Substitutions in a helical minibinder against a CGNR zinc finger protein

The starting design was a three-helix minibinder of 69 residues, modelled against a zinc finger CGNR domain-containing protein from Hyphomicrobiales. It lay along a helix near the target's C-terminus and reached onto the preceding loop. Every structure and every effect on binding described here was computed, and none was measured.

Target sequence: MNKRDYALPSGKGLPELLANTYDVALPQPELMATADDLGRFLETAAIPFEHSISKDDLEEVHAVREQVRAVFLSTSGAEAMKCLNVLLNNVKPELRVQEVDDKSSLQLVPVISDKIAENVRSVVAIALAKVVERLGFDRLRACEADPCRDLFIDTSKKGSRRFCSPRCASRTHVSTFRRRHAS

Starting binder sequence: MKKPTEKNFEYAKSLLEKFKEARAKVEDDDDAWDEFEKALKALLKVLDKFDDDPRVDALKKEFMKDVEK

The predicted pose of the binder on its target:
């Protein structure tokens, strides 16, 4: 495999994107049910693949997703760290100097191979580890809007974000507002 | 029954526009979330004060369409 033929994806937003391919708020929670669905995820993530996607590839990516979800759903920093280290097991990034926002930045970048699930793990695990190093485990959260349970990372300055999206925030604040003024 | 002055109505309109602007920024700017929530809360307070006014009701409808998308 010629690794120079693959783009080195940043992985930004990918831990959430992967984690939320399973949505417990839906009657059919598995949103990445087919090889075609995985193909669309890989294209969105800019993770290259050179061969047809097998059922085994999908199952292995689902296993990676469950490890990512376990980090988000952990109930303590110690549990989250343990789950993240399970996810990082056998991930061996390279060091690169890359331009980020017009600055040279030292980056840990994934090594891309011909194994789809290994590539997904490497891209997502490194991205999640970088975010946790910067922000801490307490910024990994589940949306508090009923009935949404999407997982998200709070990158806001105050660090008090409770909702995965403006829509969920708006919906919840409107609902609370109506209850206080319905009497 | 609460009825806004012209200044209070224009303020409500401006809060709706600030809410829309902040909401659009949230996807691209980590710092925009706190501004967005502040704008949302301020807008809801003003809309509540003038619950029976037809012009404020039009603003409420515009806001709810945006929320329910």
């Amino acid at each position: 495999m010629n690794k120079r033929d693959y783009a080195l994806p940043s992985g930004k937003g990918l831990p959430e994107l992967l984690a939320n391919t399973y949505d417990v708020a839906l009657p059919q929670p598995e949103l990445m049910a087919t090889a075609d669905d995985l193909g669309r995820f890989l294209e969105t993530a800019a993770i290259p693949f050179e061969h047809s996607i097998s059922k085994d590839d999908l199952e292995e990516v689902h296993a990676v997703r469950e490890q990512v979800r376990a980090v988000f759903l952990s109930t303590s920093g110690a549990e989250a760290m343990k789950c993240l280290n399970v996810l990082l097991n056998n991930v061996k990034p390279e060091l690169r100097v890359q331009e980020v926002d017009d600055k040279s930045s030292l980056q840990l970048v994934p090594v891309i191979s011909d194994k789809i699930a290994e590539n997904v793990r490497s891209v997502v695990a490194i991205a999640l580890a970088k975010v946790v190093e910067r922000l801490g485990f307490d910024r990994l959260r589940a949306c508090e809007a009923d009935p949404c349970r999407d997982l998200f990372i709070d990158t806001s300055k105050k660090g008090s974000r409770r909702f995965c999206s403006p829509r969920c925030a708006s919906r919840t604040h409107v609902s609370t507002f109506r209850r206080r003024h319905a009497s | 029954m609460k009825k806004p002055t012209e200044k209070n109505f224009e303020y409500a309109k401006s809060l709706l526009e600030k809410f829309k602007e902040a909401r659009a920024k949230v996807e691209d700017d980590d710092d925009a979330w706190d501004e967005f929530e502040k704008a949302l809360k301020a807008l809801l307070k003003v809309l509540d004060k003038f619950d029976d006014d037809p012009r404020v009701d039009a603003l409420k409808k515009e806001f709810m369409k945006d929320v329910e998308k």

The binder's second helix supplied most of the interface. At one end, Asp30 and Asp34 hydrogen-bonded to the target loop, and Trp33 lay where that loop meets the target helix. Phe36, Leu40, Leu44 and Asp48 then followed the target from its Pro166 to its His181. The binder's first helix set Arg23 and Val26 against target Pro166, while its third covered target Ser170 and Val174 with Phe63, Met64 and Val67. Each variant was built on the best design so far, called the template, and compared with it.

The first variant carried F36H, replacing a phenylalanine that rested against target Pro166 and Ala169. Computationally, this binder bound far less favorably than the template. It could not be placed reliably on the target, so its contacts were unknown. Histidine keeps a flat ring but adds polar nitrogens, which probably suited this nonpolar patch poorly.

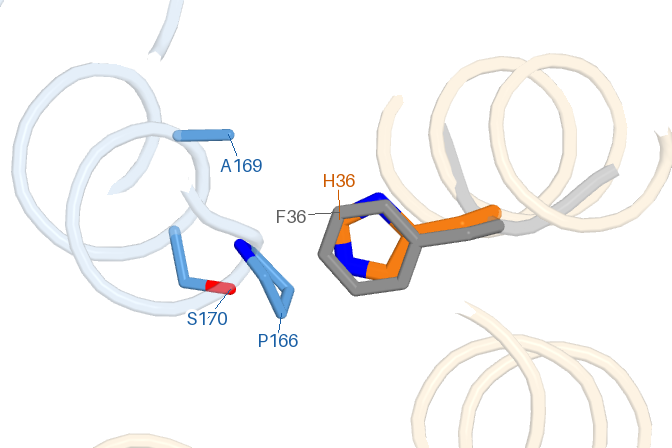
F36H is shown with target Pro166, Ala169 and Ser170, with the old side chain in gray, the new one in orange and target residues in blue. These views use one predicted model apiece and draw its polar contacts as dashes; the discussion ignores those that don't recur across predictions.

Next came D30S with K41Y, both in the second helix. Asp30 had hydrogen-bonded to target Thr155, and Lys41 had only grazed target His173. Relative to the template, predicted affinity was sharply lowered, and no dependable bound arrangement emerged. The pair removed two charges and added a bulky ring, but neither substitution was tested alone, so the loss could not be assigned to either.

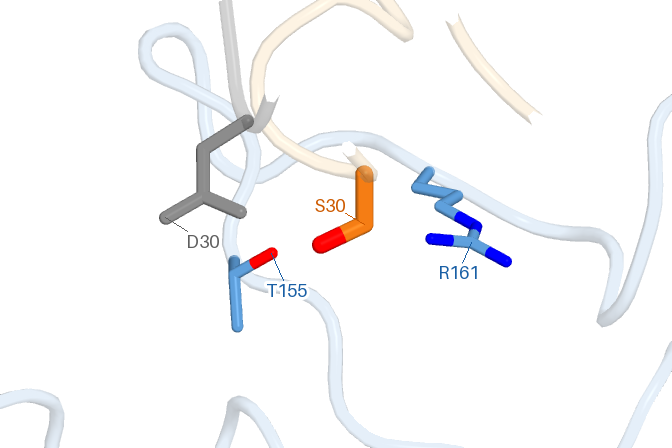
D30S is shown with target Thr155 and Arg161, with the variant overlaid on the template's pose.

D31G removed a second-helix side chain that brushed target Lys157. Once it was introduced, the modelled interaction persisted at about the same strength, and the template was retained. Gly31 made no lasting contact, and its neighbor Asp30 lost the hydrogen bond to target Thr155. This suggested that neither that bond nor the Asp31 side chain contributed much.

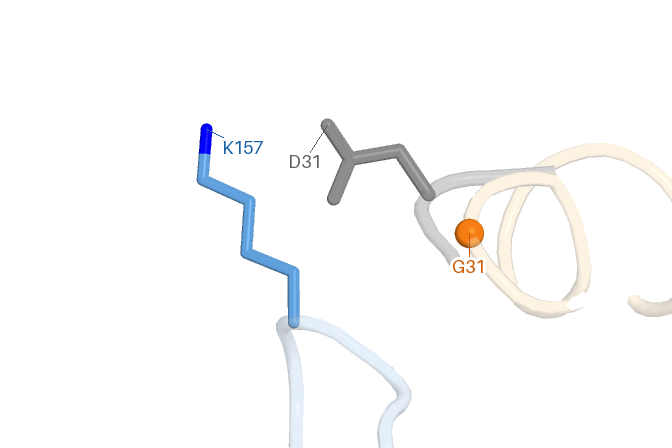
D31G is shown with target Lys157.

E68Q neutralized a third-helix glutamate that lightly touched target Arg167. The predicted affinity of this variant came out about even with the template's, and it was not adopted. Gln68 kept the same faint contact, so the glutamate's charge had apparently gained little from the nearby arginine.

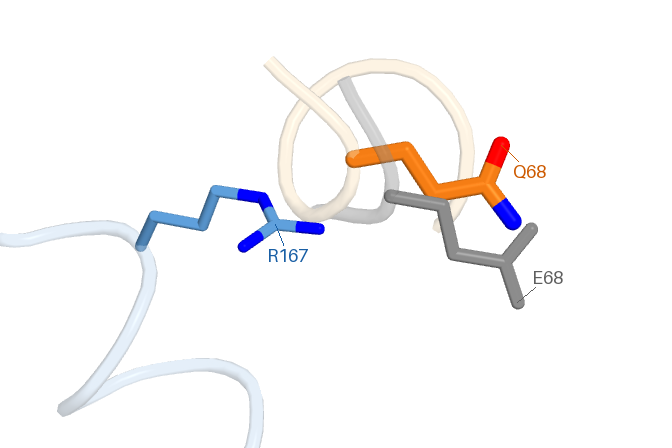
E68Q is shown with target Arg167.

E68G removed altogether the side chain that had skimmed target Arg167. In the model, it appeared to leave the binder no better or worse at binding, and Glu68 stayed. Gly68 remained marginally in touch with the arginine, while binder Glu37 gained a hydrogen bond to target His173 without evident net benefit.

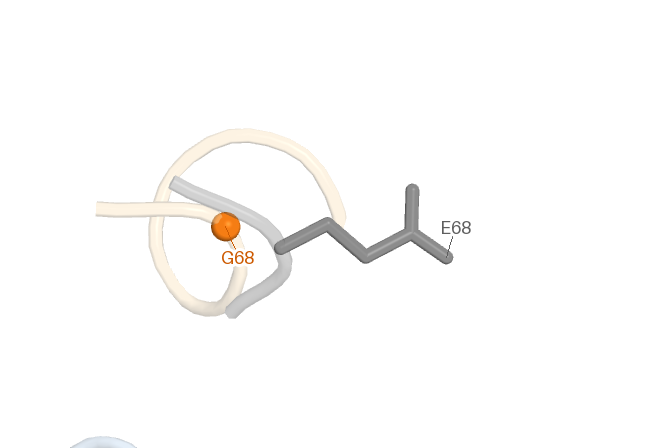
E68G is shown in close-up.

E68S put a small hydroxyl side chain in place of the same glutamate beside target Arg167. Swapped into the template, it did not appreciably alter predicted binding and was set aside. The light arginine contact persisted, and the bond from binder Glu37 to target His173 appeared again. The glutamate thus seemed dispensable.

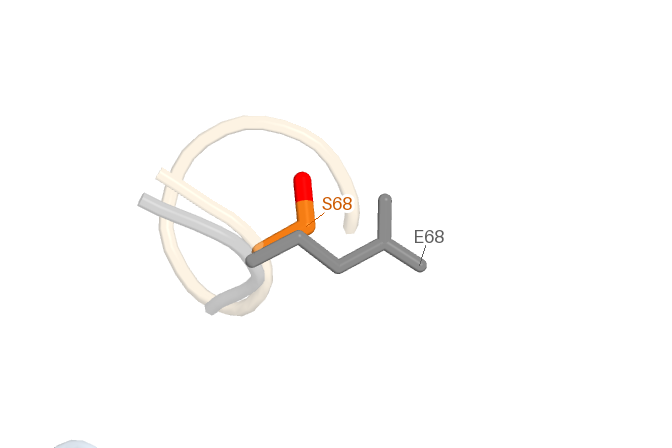
E68S is shown in close-up.

D30N exchanged the aspartate that hydrogen-bonded to target Thr155 for its neutral amide. Computationally, this binder bound comparably to the template, which stayed in place. Asn30 rested against the threonine without the hydrogen bond. As with D31G, losing that bond seemed to cost little, making it an unlikely sole cause of the drop with D30S and K41Y.

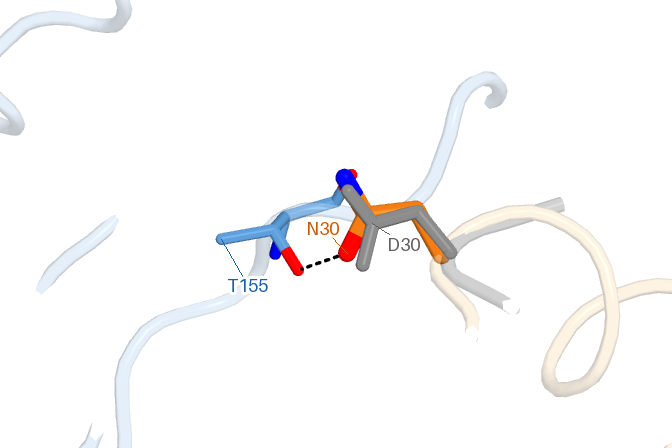
D30N is shown with target Thr155.

V67D placed an acid in the third helix, where valine had leaned on target Ser170. Relative to the template, predicted affinity was lowered, and valine was kept. Asp67 still lay against the serine. The likely cost was partly stripping water from a charged group, perhaps compounded by aspartate's low tendency to form helices.

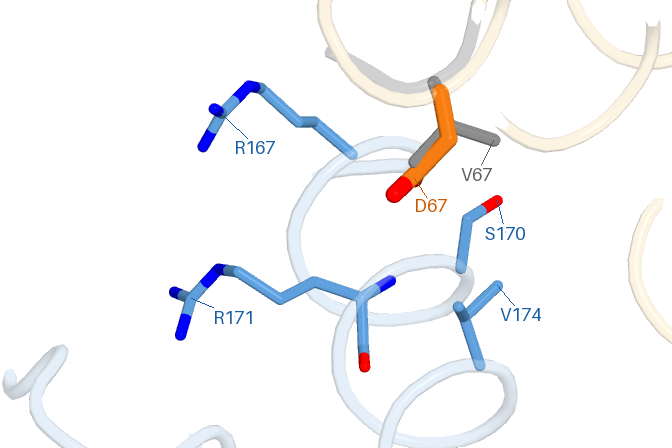
V67D is shown with target Arg167, Ser170, Arg171 and Val174.

E68D shortened the glutamate that grazed target Arg167 by one methylene while keeping its charge. Once it was introduced, the predicted interaction strengthened, and this variant became the template. Asp68 had no consistent target contact in this structure, so the contacts did not explain the gain. Since glutamine, glycine and serine had made little difference, a negative charge held close to the backbone may have been what mattered.

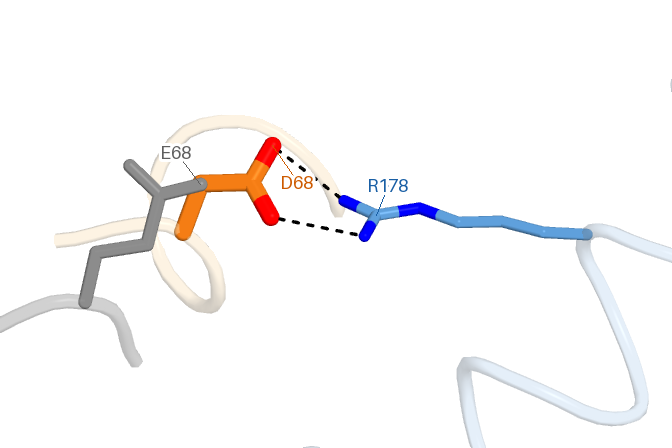
E68D is shown with target Arg178.

W33R and F36V together replaced two aromatic residues of the second helix. In the template, Trp33 lay against target Arg161, Phe163, Ser165, Pro166 and Ala169, and Phe36 shared the last two. The predicted affinity of this variant came out far behind. The binder shifted to a different pose, in which neither new residue held a stable contact. Losing both rings probably dismantled a nonpolar anchor, and arginine may have been repelled by the basic target loop, although the two effects could not be separated.

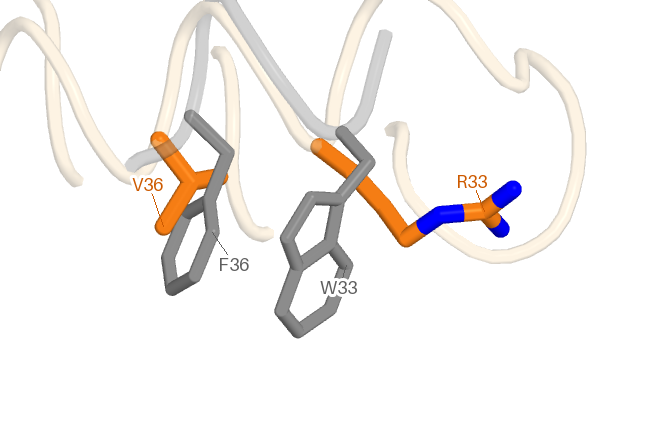
W33R and F36V are shown with the template binder overlaid on the variant's pose.

K69Q changed the binder's C-terminal lysine, which made glancing contact with target Arg167. In the model, it appeared to leave the binder better at binding, and it joined E68D in the template. Gln69 touched the arginine just as lightly. Removing a positive charge near a basic surface may have eased repulsion, which can act without close contact.

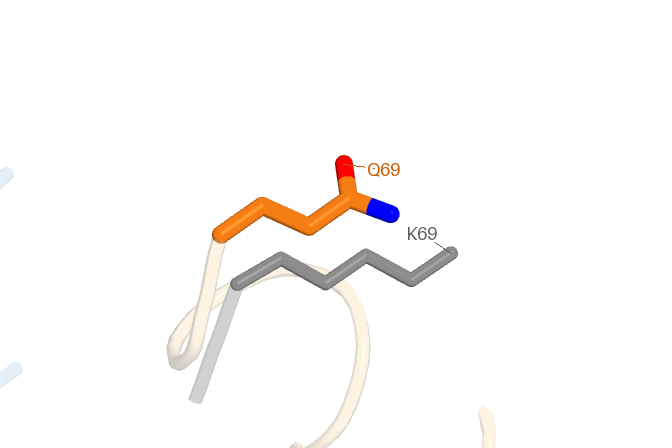
K69Q is shown in close-up.

L47N and D48L altered adjacent second-helix positions. Leu47 had just reached target Phe177, while Asp48 had contacted target Phe177 and His181 and hydrogen-bonded to the histidine. Swapped into the template, the pair impaired predicted binding and was dropped. Asn47 had no persistent contact, and Leu48 met both rings without the hydrogen bond. Elsewhere, binder Glu37 gained a bond to target His173, but binder Asp34 lost its bond to the backbone of target Lys158. Binder Lys60 and Met64 also left target Phe177, which they touched in the template. The pair may therefore have disturbed how the whole binder was seated.

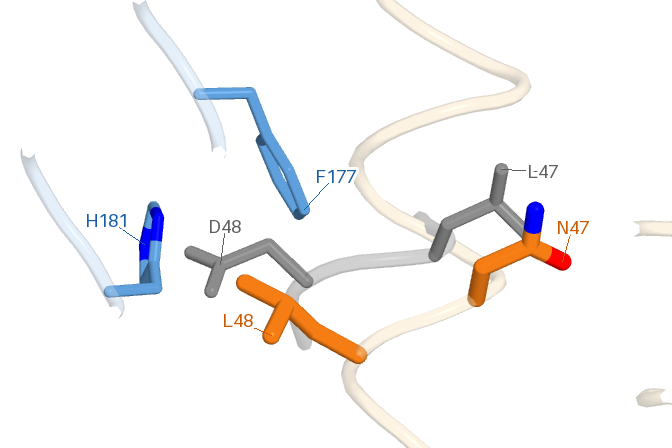
D48L and L47N are shown with target Phe177 and His181.

E17K and V26A both lay in the first helix, where Glu17 had no regular target contact and Val26 sat against target Pro166. Computationally, this binder bound more favorably than the template, and both substitutions were carried forward. Lys17 likewise made no regular contact, Ala26 only brushed the proline, and binder Glu27 now settled against it. The smaller side chain may have let the helix sit differently, or Lys17 may have acted within the binder, but no variant isolated either.

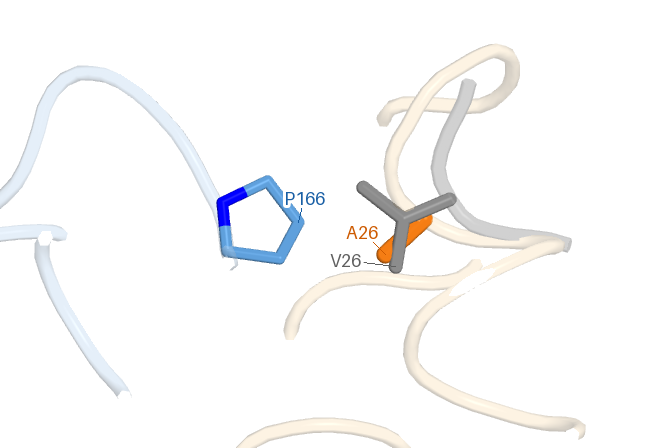
V26A is shown with target Pro166.

R23S and M64Y changed the first and third helices. Arg23 had rested on target Pro166, and Met64 on target Val174, Phe177 and Arg178. Relative to the template, expected affinity was lowered, and neither was kept. Ser23 scarcely reached the proline, Tyr64 retained the methionine's partners, and binder Phe19 came against target Ser170. Reduced cover of the proline or a poorer fit of the rigid tyrosine could each have been responsible.

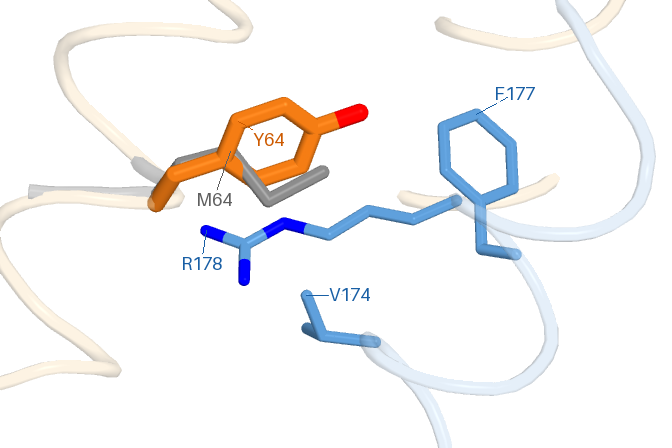
M64Y is shown with target Val174, Phe177 and Arg178.

D68I put a branched hydrocarbon in place of Asp68, which in the current template formed a salt bridge with target Arg178. Once it was introduced, the modelled interaction weakened. Ile68 made only slight contact with target Arg167. Loss of the salt bridge was the likely cause, consistent with aspartate's earlier advantage at this position.

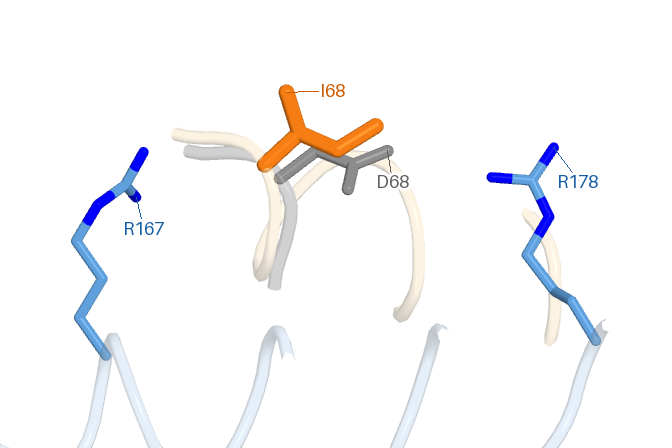
D68I is shown with target Arg167 and Arg178.

The best design overall carried E17K, V26A, E68D and K69Q. It was predicted to bind far better than the starting design, with a confidently modelled interface.

Final binder sequence: MKKPTEKNFEYAKSLLKKFKEARAKAEDDDDAWDEFEKALKALLKVLDKFDDDPRVDALKKEFMKDVDQ

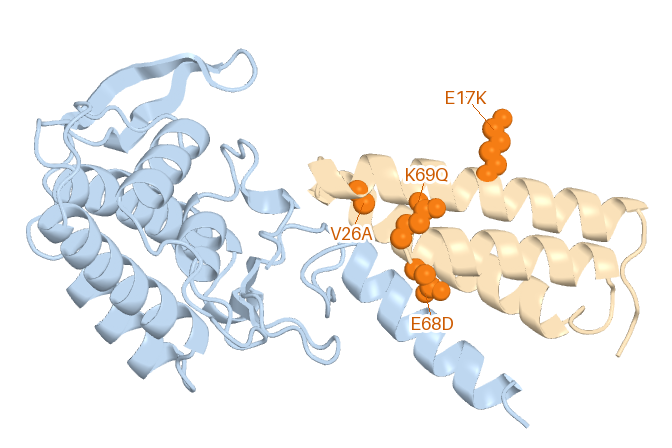
The whole final complex is shown with the target in pale blue, the binder in pale orange and the side chains that differ from the start as orange spheres.

For this target, the predictions favored large aromatic side chains at binder positions 33 and 36, covering the patch around target Pro166 and Ala169. Nonpolar Leu40, Leu44, Phe63, Met64 and Val67 extended the interface along the target helix, though the first three were never varied. Polar binder residues held the ends, with Asp34 bonded to the backbone of target Lys158 and Asp48 to target His181. Binder Asp30 finally engaged both target Thr155 and Arg161, although asparagine had been tolerated there earlier.

Near the target's arginines, the predictions favored a short acid at binder position 68 and glutamine over lysine at 69. In the first helix, they favored Ala26 together with Lys17, with Arg23 and Glu27 lying against target Pro166. They disfavored histidine at 36, aspartate at 67 and isoleucine at 68, as well as the pairs W33R with F36V, D30S with K41Y, L47N with D48L, and R23S with M64Y. Overall, they pointed toward keeping the nonpolar center intact and tuning charge and side-chain length at its edges.